# Recognition of a prefoldin subunit by a minibinder

The target was probable prefoldin subunit 6, from Eumetazoa: MADEVQKKLQKELEAFNGVQKEYHKAVAQKQQLDSQLNENKAVKEELLLLKKDAEVYKLIGPVLVKQDLEEARQNVAKRMEFINKEIKRTDGHISALENKQEALQENLNKLKNDLGKLKLKA

The starting binder had 68 residues: MSDEARKLARILRLALEFRREANEDGGDDTDVLIIVDPDGKVKLIAYVRDDNGNPFRVAKRREVDLPQ

The predicted pose of the binder on its target:
């Protein structure tokens, strides 16, 4: 009886710790994506402020490749669109992990209470 | 050597050095964007790719005035 509850408690603790690790990883990924979005916004603003005679290059291997200014602006916009989609996906993942965490915490609380009752009778 | 070729050679040297420094600081595979103002200002921006090979994080920025 108490040994069975202790085994279940250990299993639920391991599951809870796994969800906690995954949650922290997802939150860190969200923070990185937010930072990437802000940095790309800064680049977009720089490209908007350019004089029409300004030149844009990309370094590919040992070679400078001149970039069309409108193409450079479109590339930043595409990067920002991709980042926004990844943020949305990550927010959904975080929400799912929050739901799992709540369910596991409730199970842990129940098992700790059950174990406390059994130890008092011993 | 033309004035444009000399300008591009200097920009290339700056960009290669900047990429090397950015790789040492932030990652193994940075993309470098170079913006050259007609007034001779050069802005260098290094992006690091994430684990998915997409969206860039700005790892390093530099602004340099080219000589006339």
């Amino acid at each position: 009886m108490a040994d069975e509850v202790q085994k279940k408690l250990q299993k639920e603790l391991e599951a809870f710790n796994g969800v906690q690790k995954e949650y922290h990883k997802a939150v860190a990924q969200k923070q990185q994506l937010d930072s990437q979005l802000n940095e790309n916004k800064a680049v977009k603003e720089e490209l908007l402020l350019l004089k029409k005679d300004a030149e844009v290059y990309k370094l590919i291997g040992p070679v400078l490749v001149k970039q069309d200014l409108e193409e450079a602006r479109q590339n930043v916009a595409k990067r920002m669109e991709f980042i926004n989609k990844e943020i949305k996906r990550t927010d959904g993942h975080i929400s799912a992990l929050e739901n799992k965490q709540e369910a596991l915490q409730e199970n842990l609380n129940k098992l700790k209470n059950d174990l406390g009752k059994l130890k008092l009778k011993a | 050597m033309s004035d444009e070729a000399r300008k591009l050679a200097r920009i290339l040297r700056l960009a290669l050095e900047f990429r090397r420094e950015a790789n040492e600081d932030g990652g193994d595979d940075t993309d470098v964007l170079i913006i050259v103002d007609p007034d001779g200002k050069v802005k260098l921006i290094a992006y690091v790719r994430d684990d998915n090979g997409n969206p860039f994080r700005v790892a390093k920025r530099r602004e340099v005035d080219l000589p006339q």

The site comprised an exposed β-strand and the helices beside it. Binder V32, I34 and V36 paired through their backbones with target L59, Y57 and E55, while the binder's helix covered target Y57, L59 and L64. The binder's second strand and the following loop faced the target helices, around V43, E46 and R79.

All structures were generated by models, and binding effects were predicted by scoring them rather than measured. Each mutant was built from and compared with the template, the best design up to that point, and its mutations were carried forward only where stated. Mutated positions always refer to the binder.

## The paired strand and its surroundings

The first mutant combined P to I at position 38, Y to L at 47, D to T at 50 and N to R at 52, and it underperformed the starting design in silico. Binder P38 had rested against target D53 and A54, whereas isoleucine only grazed D53. The new leucine gained contact with target R79, and positions 50 and 52 contributed little before or after. Losing the rigid proline may have loosened the end of the paired strand.

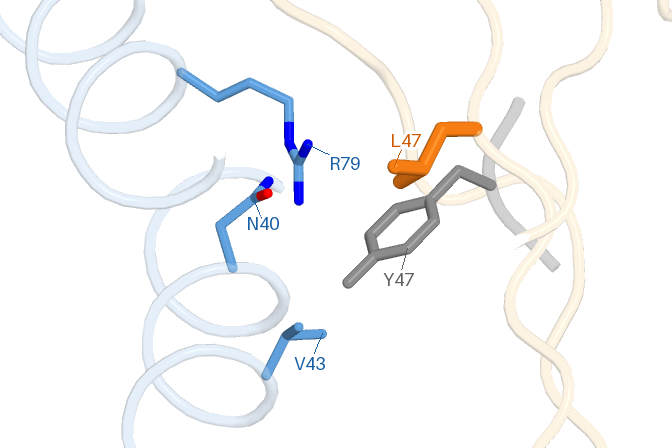
Y to L at position 47, with the old side chain gray, the new one orange, and target N40, V43 and R79 blue. Dashes in these pictures mark polar contacts in a single prediction; a bond that most other predictions lack is treated as absent in the text.

I to T at position 34, with F to E at 56, was predicted to impair binding. Threonine preserved the backbone hydrogen bond to target Y57 but lost isoleucine's packing against target Y57, K58 and L64. Glutamate gave up both the backbone bond to target N40 and the contact with target R79. Either loss of nonpolar surface could have mattered.

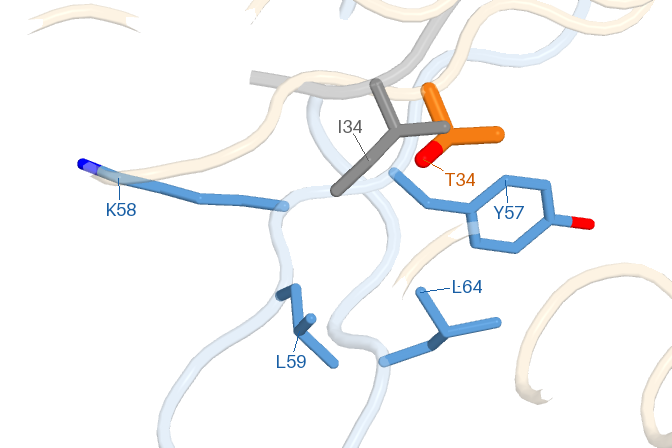
I to T at position 34, beside target Y57, K58, L59 and L64.

A mutant carrying R to N at position 19, I to A at 34, P to L at 55 and R to N at 61 was about level with the template by the score. Alanine also kept only the backbone bond, and the arginines' links to target G61 and E39 disappeared. New contacts, from binder A15 to target L59 and from binder D31 and L33 to target K58, may have compensated. A large side chain at 34 was apparently dispensable in this setting.

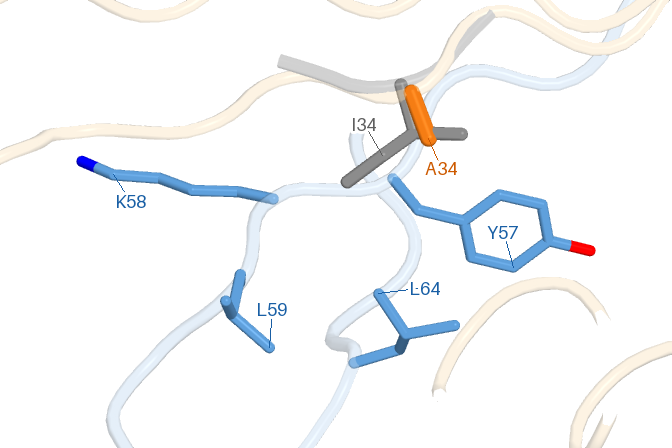
I to A at position 34, facing target Y57, K58, L59 and L64.

L to D at position 33, I to E at 34, Y to L at 47 and N to W at 52 gave a mutant predicted to bind far more weakly. It could not be placed reliably on the target, so its contacts were unknown. Plausibly, the carboxylates were costly to bury where binder L33 and I34 had met target V56, Y57 and L64.

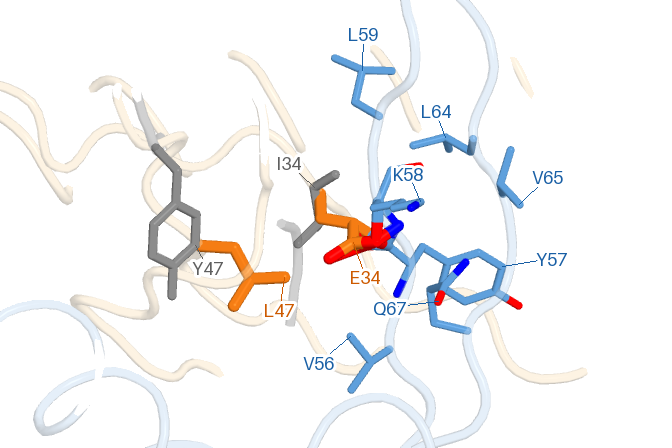
I to E at position 34 and Y to L at 47, with target V56 through L59, L64, V65 and Q67.

## The loop and sheet facing the target helices

Changing N to I at position 54, F to V at 56, V to I at 58 and R to V at 61 made the design inferior by the score. Position 54 left target F82, position 56 traded target N40 and R79 for Q36, and the salt bridge from 61 to target E39 vanished. Binder I58 formed a backbone bond to that glutamate, but the run of β-branched residues may have suited the loop's shape poorly.

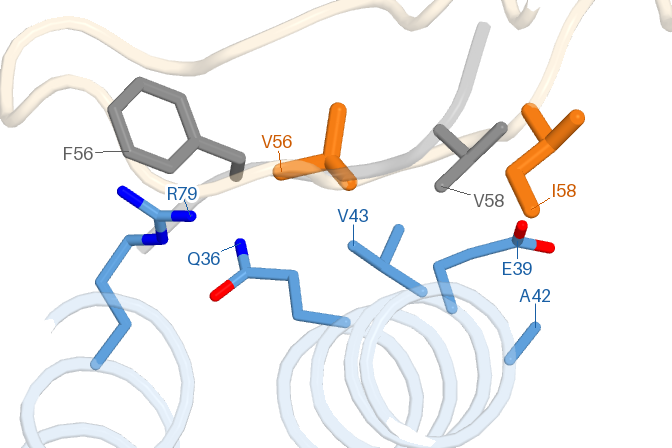
F to V at position 56 and V to I at 58, near target Q36, E39, A42, V43 and R79.

With P to Y at position 55 and F to L at 56, the binder was predicted to bind more tightly, and it became the template. Leucine retained the backbone bond to target N40 and extended its packing from target R79 to F82 and I83, suggesting a better fit to this nonpolar patch than the flat ring had. Binder Y55 made a backbone hydrogen bond to target R79, where proline had made no lasting contact.

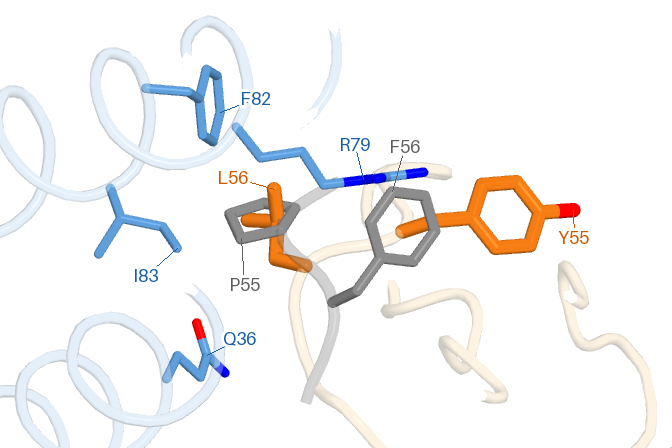
F to L at position 56 and P to Y at 55, with target Q36, R79, F82 and I83.

A to T at position 15, V to E at 32, K to Y at 43 and Y to Q at 47 were together predicted to impair binding severely. No dependable binding arrangement emerged. In the template, binder A15 and V32 had met target L59, binder K43 had formed a salt bridge with target E46, and binder Y47 had engaged target N40 and R79. Both halves of the interface were altered, so the cause remained open.

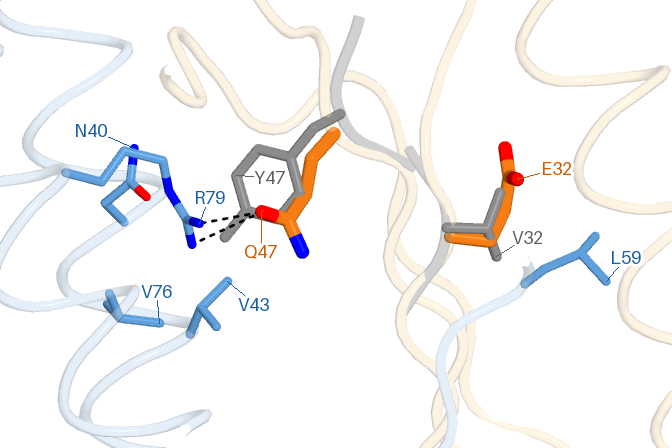
V to E at position 32 and Y to Q at 47, with target N40, V43, L59, V76 and R79.

The mutant with Y to D at position 47 and N to L at 54 underperformed in silico. Tyrosine had hydrogen-bonded to target N40 and lain against target R79; aspartate, probably too short, did neither. Binder L54 settled against target F82, but binder L56 lost its own contact with that ring.

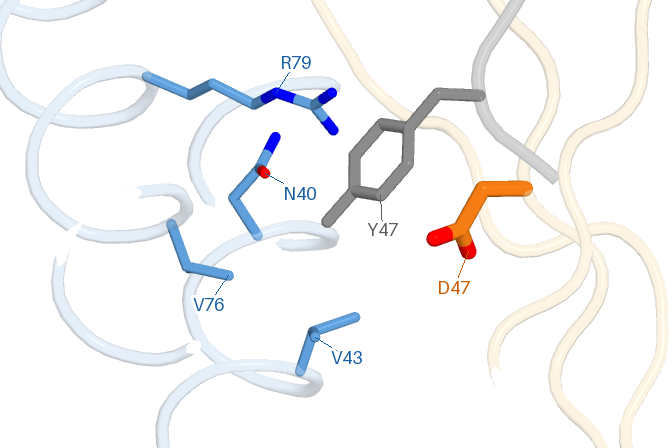
Y to D at position 47, among target N40, V43, V76 and R79.

K to R at position 7, L to K at 8, L to E at 33 and V to A at 58 produced a design far inferior by the score. Binder L8 and L33 had covered target Y57 and V56, respectively, and their charged replacements made only glancing contacts. Alanine kept the backbone bond to target E39 without the packing, while position 7 stayed marginal. Placing charges against the nonpolar parts of the target strand was a likely cost.

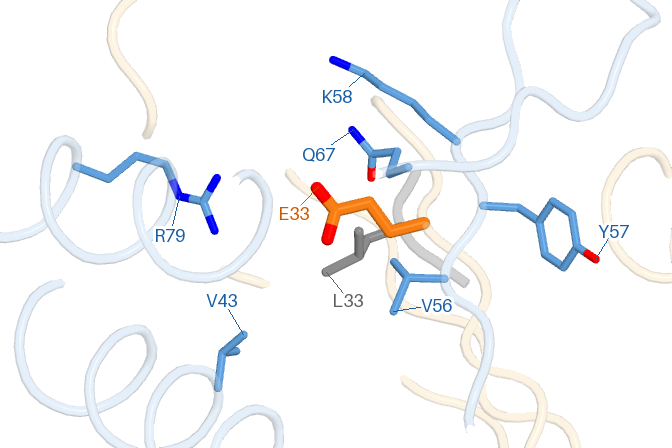
L to E at position 33, with target V43, V56, Y57, K58, Q67 and R79.

Combining R to K at position 19, D to E at 25, Y to F at 47 and N to E at 54 led to weaker predicted binding. Phenylalanine, lacking the hydroxyl, lost the bond to target N40 and shifted from target R79 to V43. Lysine stayed against target L59 but no longer bonded to the backbone of target G61. Neither glutamate found a firm partner.

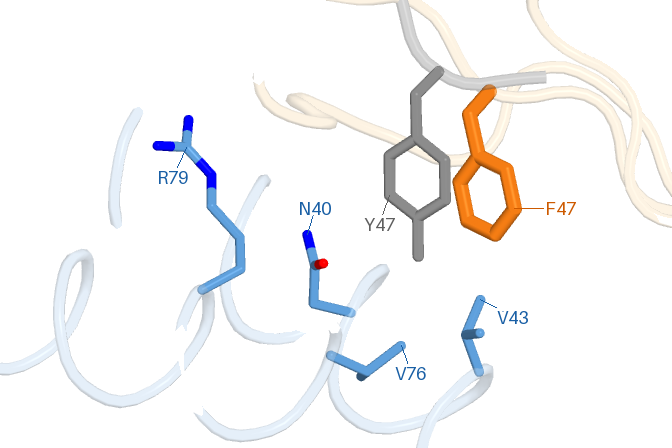
Y to F at position 47, beside target N40, V43, V76 and R79.

R to L at position 19, paired with V to I at 58, was inferior by the score. The new side chains still lay against target L59 and E39, respectively, but the hydrogen bonds to target G61 and E39 were gone, as was the salt bridge from binder D39 to target K51. Since an earlier mutant had lost binder R19 without net cost, that loss alone was an uncertain explanation.

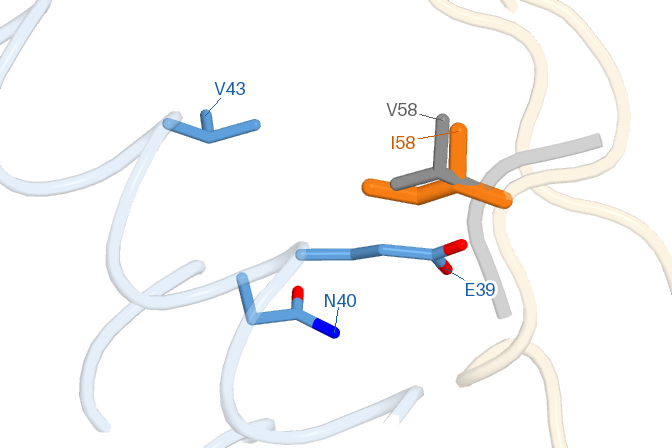
V to I at position 58, near target E39, N40 and V43.

## The junction of target helix and strand

A set of I to M at position 35, Y to D at 47, R to N at 57 and R to H at 61 underperformed in silico. Methionine added target E46 to isoleucine's contacts with target L47 and L50. Aspartate again found no partner, positions 57 and 61 loosened from target Q36 and E39, and binder Y55 and L56 lost their backbone bonds. This suggested that binder Y47 might help support the loop.

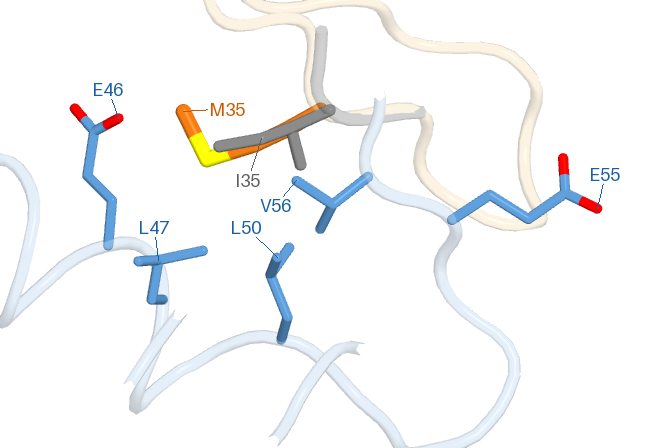
I to M at position 35, with target E46, L47, L50, E55 and V56.

A set of E to R at position 4, L to M at 33, I to M at 35 and R to G at 57 outperformed the template in silico and replaced it. Where glutamate had been idle, binder R4 formed a salt bridge with target E55 and a hydrogen bond with target Y57, despite the nearby positive charge of target K66. Binder M33 still covered target V56, binder M35 again reached target E46, and glycine surrendered most of the contact with target Q36. The new charge pair and the flexible methionines may both have helped, but no mutation was tested alone.

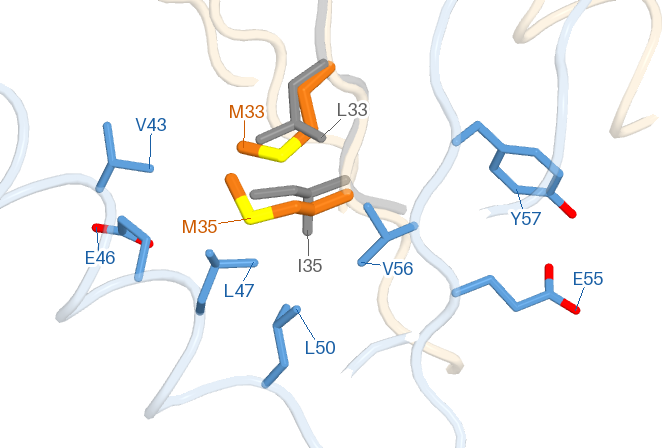
I to M at position 35 and L to M at 33, with target V43, E46, L47, L50 and E55 through Y57.

D to Y at position 37, N to E at 52, Y to P at 55 and R to V at 61 were predicted to impair binding. Binder Y37 bonded to target E46 and leaned on target L50, more than aspartate had done, but neighboring binder P38 lost target K51. The salt bridge from binder D31 to target K58 also went. Proline kept the backbone bond to target R79, and positions 52 and 61 had contributed little, so the contacts singled out no cause.

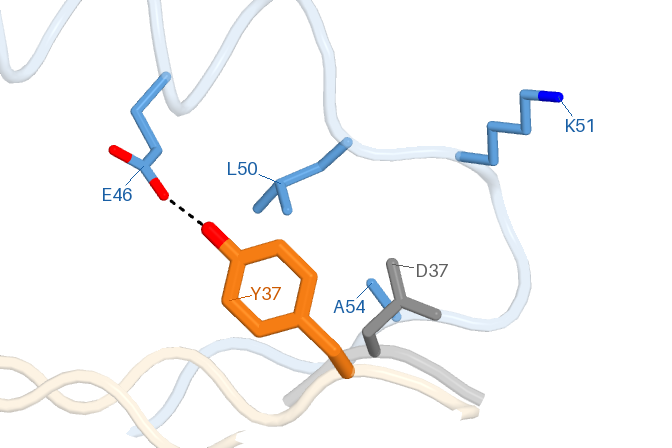
D to Y at position 37, beside target E46, L50, K51 and A54.

## The flanks around target L59 and R79

The mutant bearing L to Q at position 16 and Y to P at 55 was predicted to bind more weakly. Glutamine maintained the contact with target L59, and proline the bond to target R79. The losses lay elsewhere: binder A15, D31 and Y47 gave up interactions with target L59, K58 and N40, respectively.

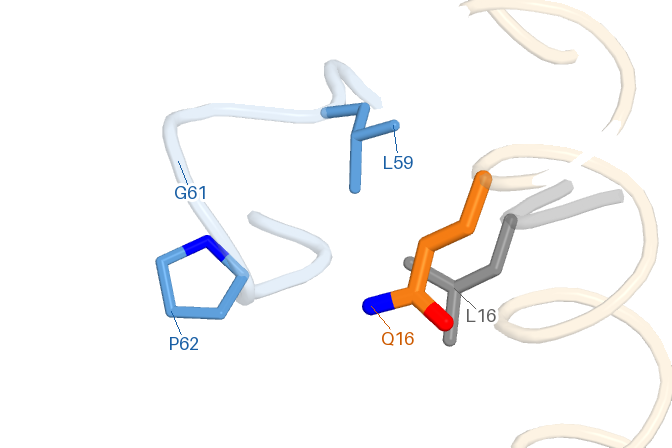
L to Q at position 16, near target L59, G61 and P62.

L to Q at position 16, this time with N to Q at 52, left predicted binding essentially unchanged. Binder Q16 again lay against target L59, and position 52 remained out of contact. Glutamine at 16 thus seemed tolerated, which pointed to proline at 55 as the preceding mutant's liability, perhaps through its restriction of the backbone.

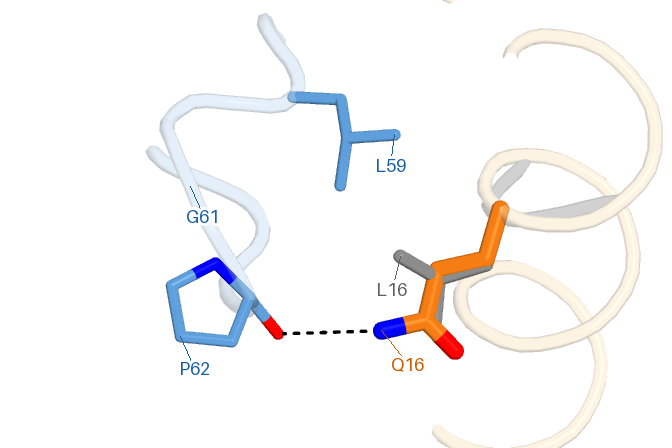
L to Q at position 16 in this mutant, with target L59, G61 and P62.

With I to M at position 45, Y to D at 47, Y to Q at 55 and L to T at 56, the design underperformed by a wide margin in silico. Threonine abandoned target N40, R79, F82 and I83, and the backbone bond from position 55 moved from target R79 to Q36. Binder D47 gained a salt bridge with target R79, and binder M45 reached target E46 as well as V43. These gains apparently could not replace the tyrosine ring at 47 and the leucine's nonpolar fit.

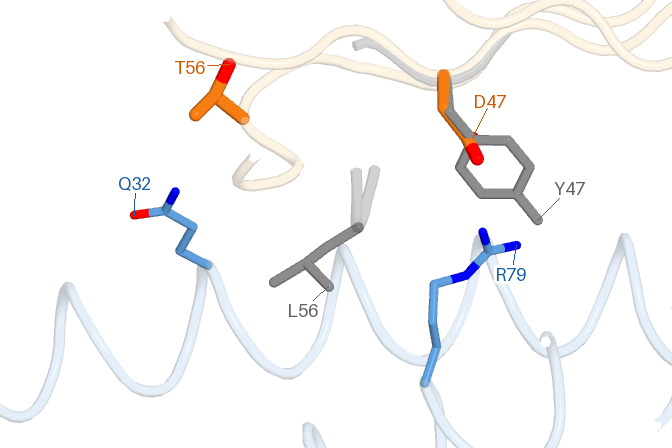
L to T at position 56 and Y to D at 47, near target Q32 and R79, with the old binder superimposed on the new pose.

R to E at position 19, V to L at 36, D to S at 39 and L to S at 56 proved far inferior by the score. Serine at 56, small and polar like threonine, left the nonpolar patch and merely brushed target Q36. The other mutations removed the bond to target G61, packing against target Y57 and the salt bridge with target K51, respectively, so the cost was probably shared.

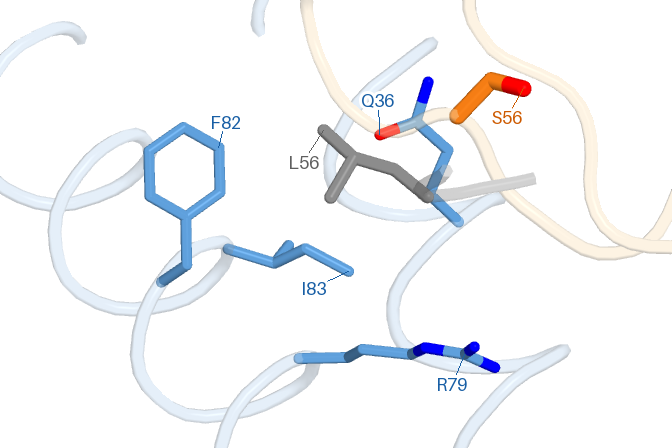
L to S at position 56, with target Q36, R79, F82 and I83.

For N to I at position 54 with Y to P at 55, the prediction was weaker binding. Isoleucine met target F82 as asparagine had, but proline lost the backbone bond to target R79. Binder Y47 and V58 also lost hydrogen bonds to target N40 and E39, again consistent with proline disturbing the loop's surroundings.

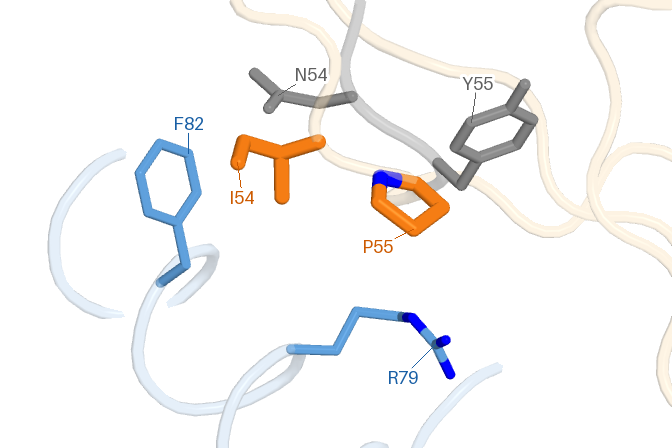
Y to P at position 55 and N to I at 54, beside target R79 and F82.

## The interface as a whole

The best design overall was: MSDRARKLARILRLALEFRREANEDGGDDTDVMIMVDPDGKVKLIAYVRDDNGNYLGVAKRREVDLPQ

It carried R4, M33, M35, Y55, L56 and G57, and was predicted to bind far more tightly than the starting binder, with a confidently modelled interface.

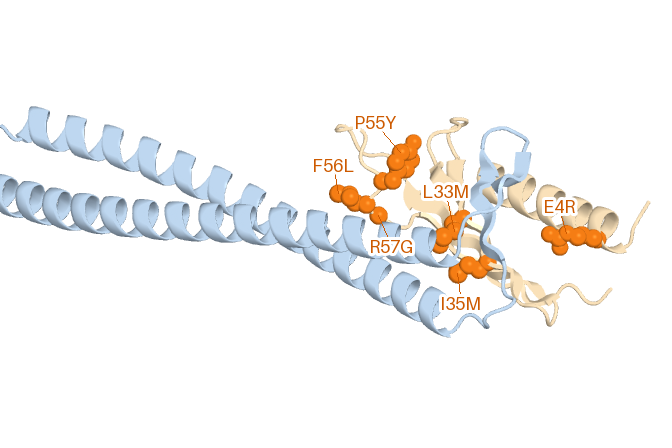
The final complex, with the target pale blue, the binder pale orange and side chains that differ from the start as orange spheres.

The predictions favored a binder that paired positions 32, 34 and 36 with the target strand and surrounded that pairing with nonpolar side chains, including leucine at 8 and methionine at 33 and 35. Complementary charges lined the rim of the best design, where binder R4, D31, D39 and K43 met target E55, K58, K51 and E46. Against the target helices, the preferred residues were tyrosine at 47, offering a ring and a hydroxyl to target N40 and R79, tyrosine at 55, and leucine at 56 to cover target F82 and I83.

The predictions disfavored mutants with acidic residues at 32 to 34, small polar or acidic residues at 56, proline at 55, or any tested replacement of binder Y47, whereas positions 16 and 52 tolerated glutamine. Because the mutations came in groups, these preferences were inferences from recurring patterns.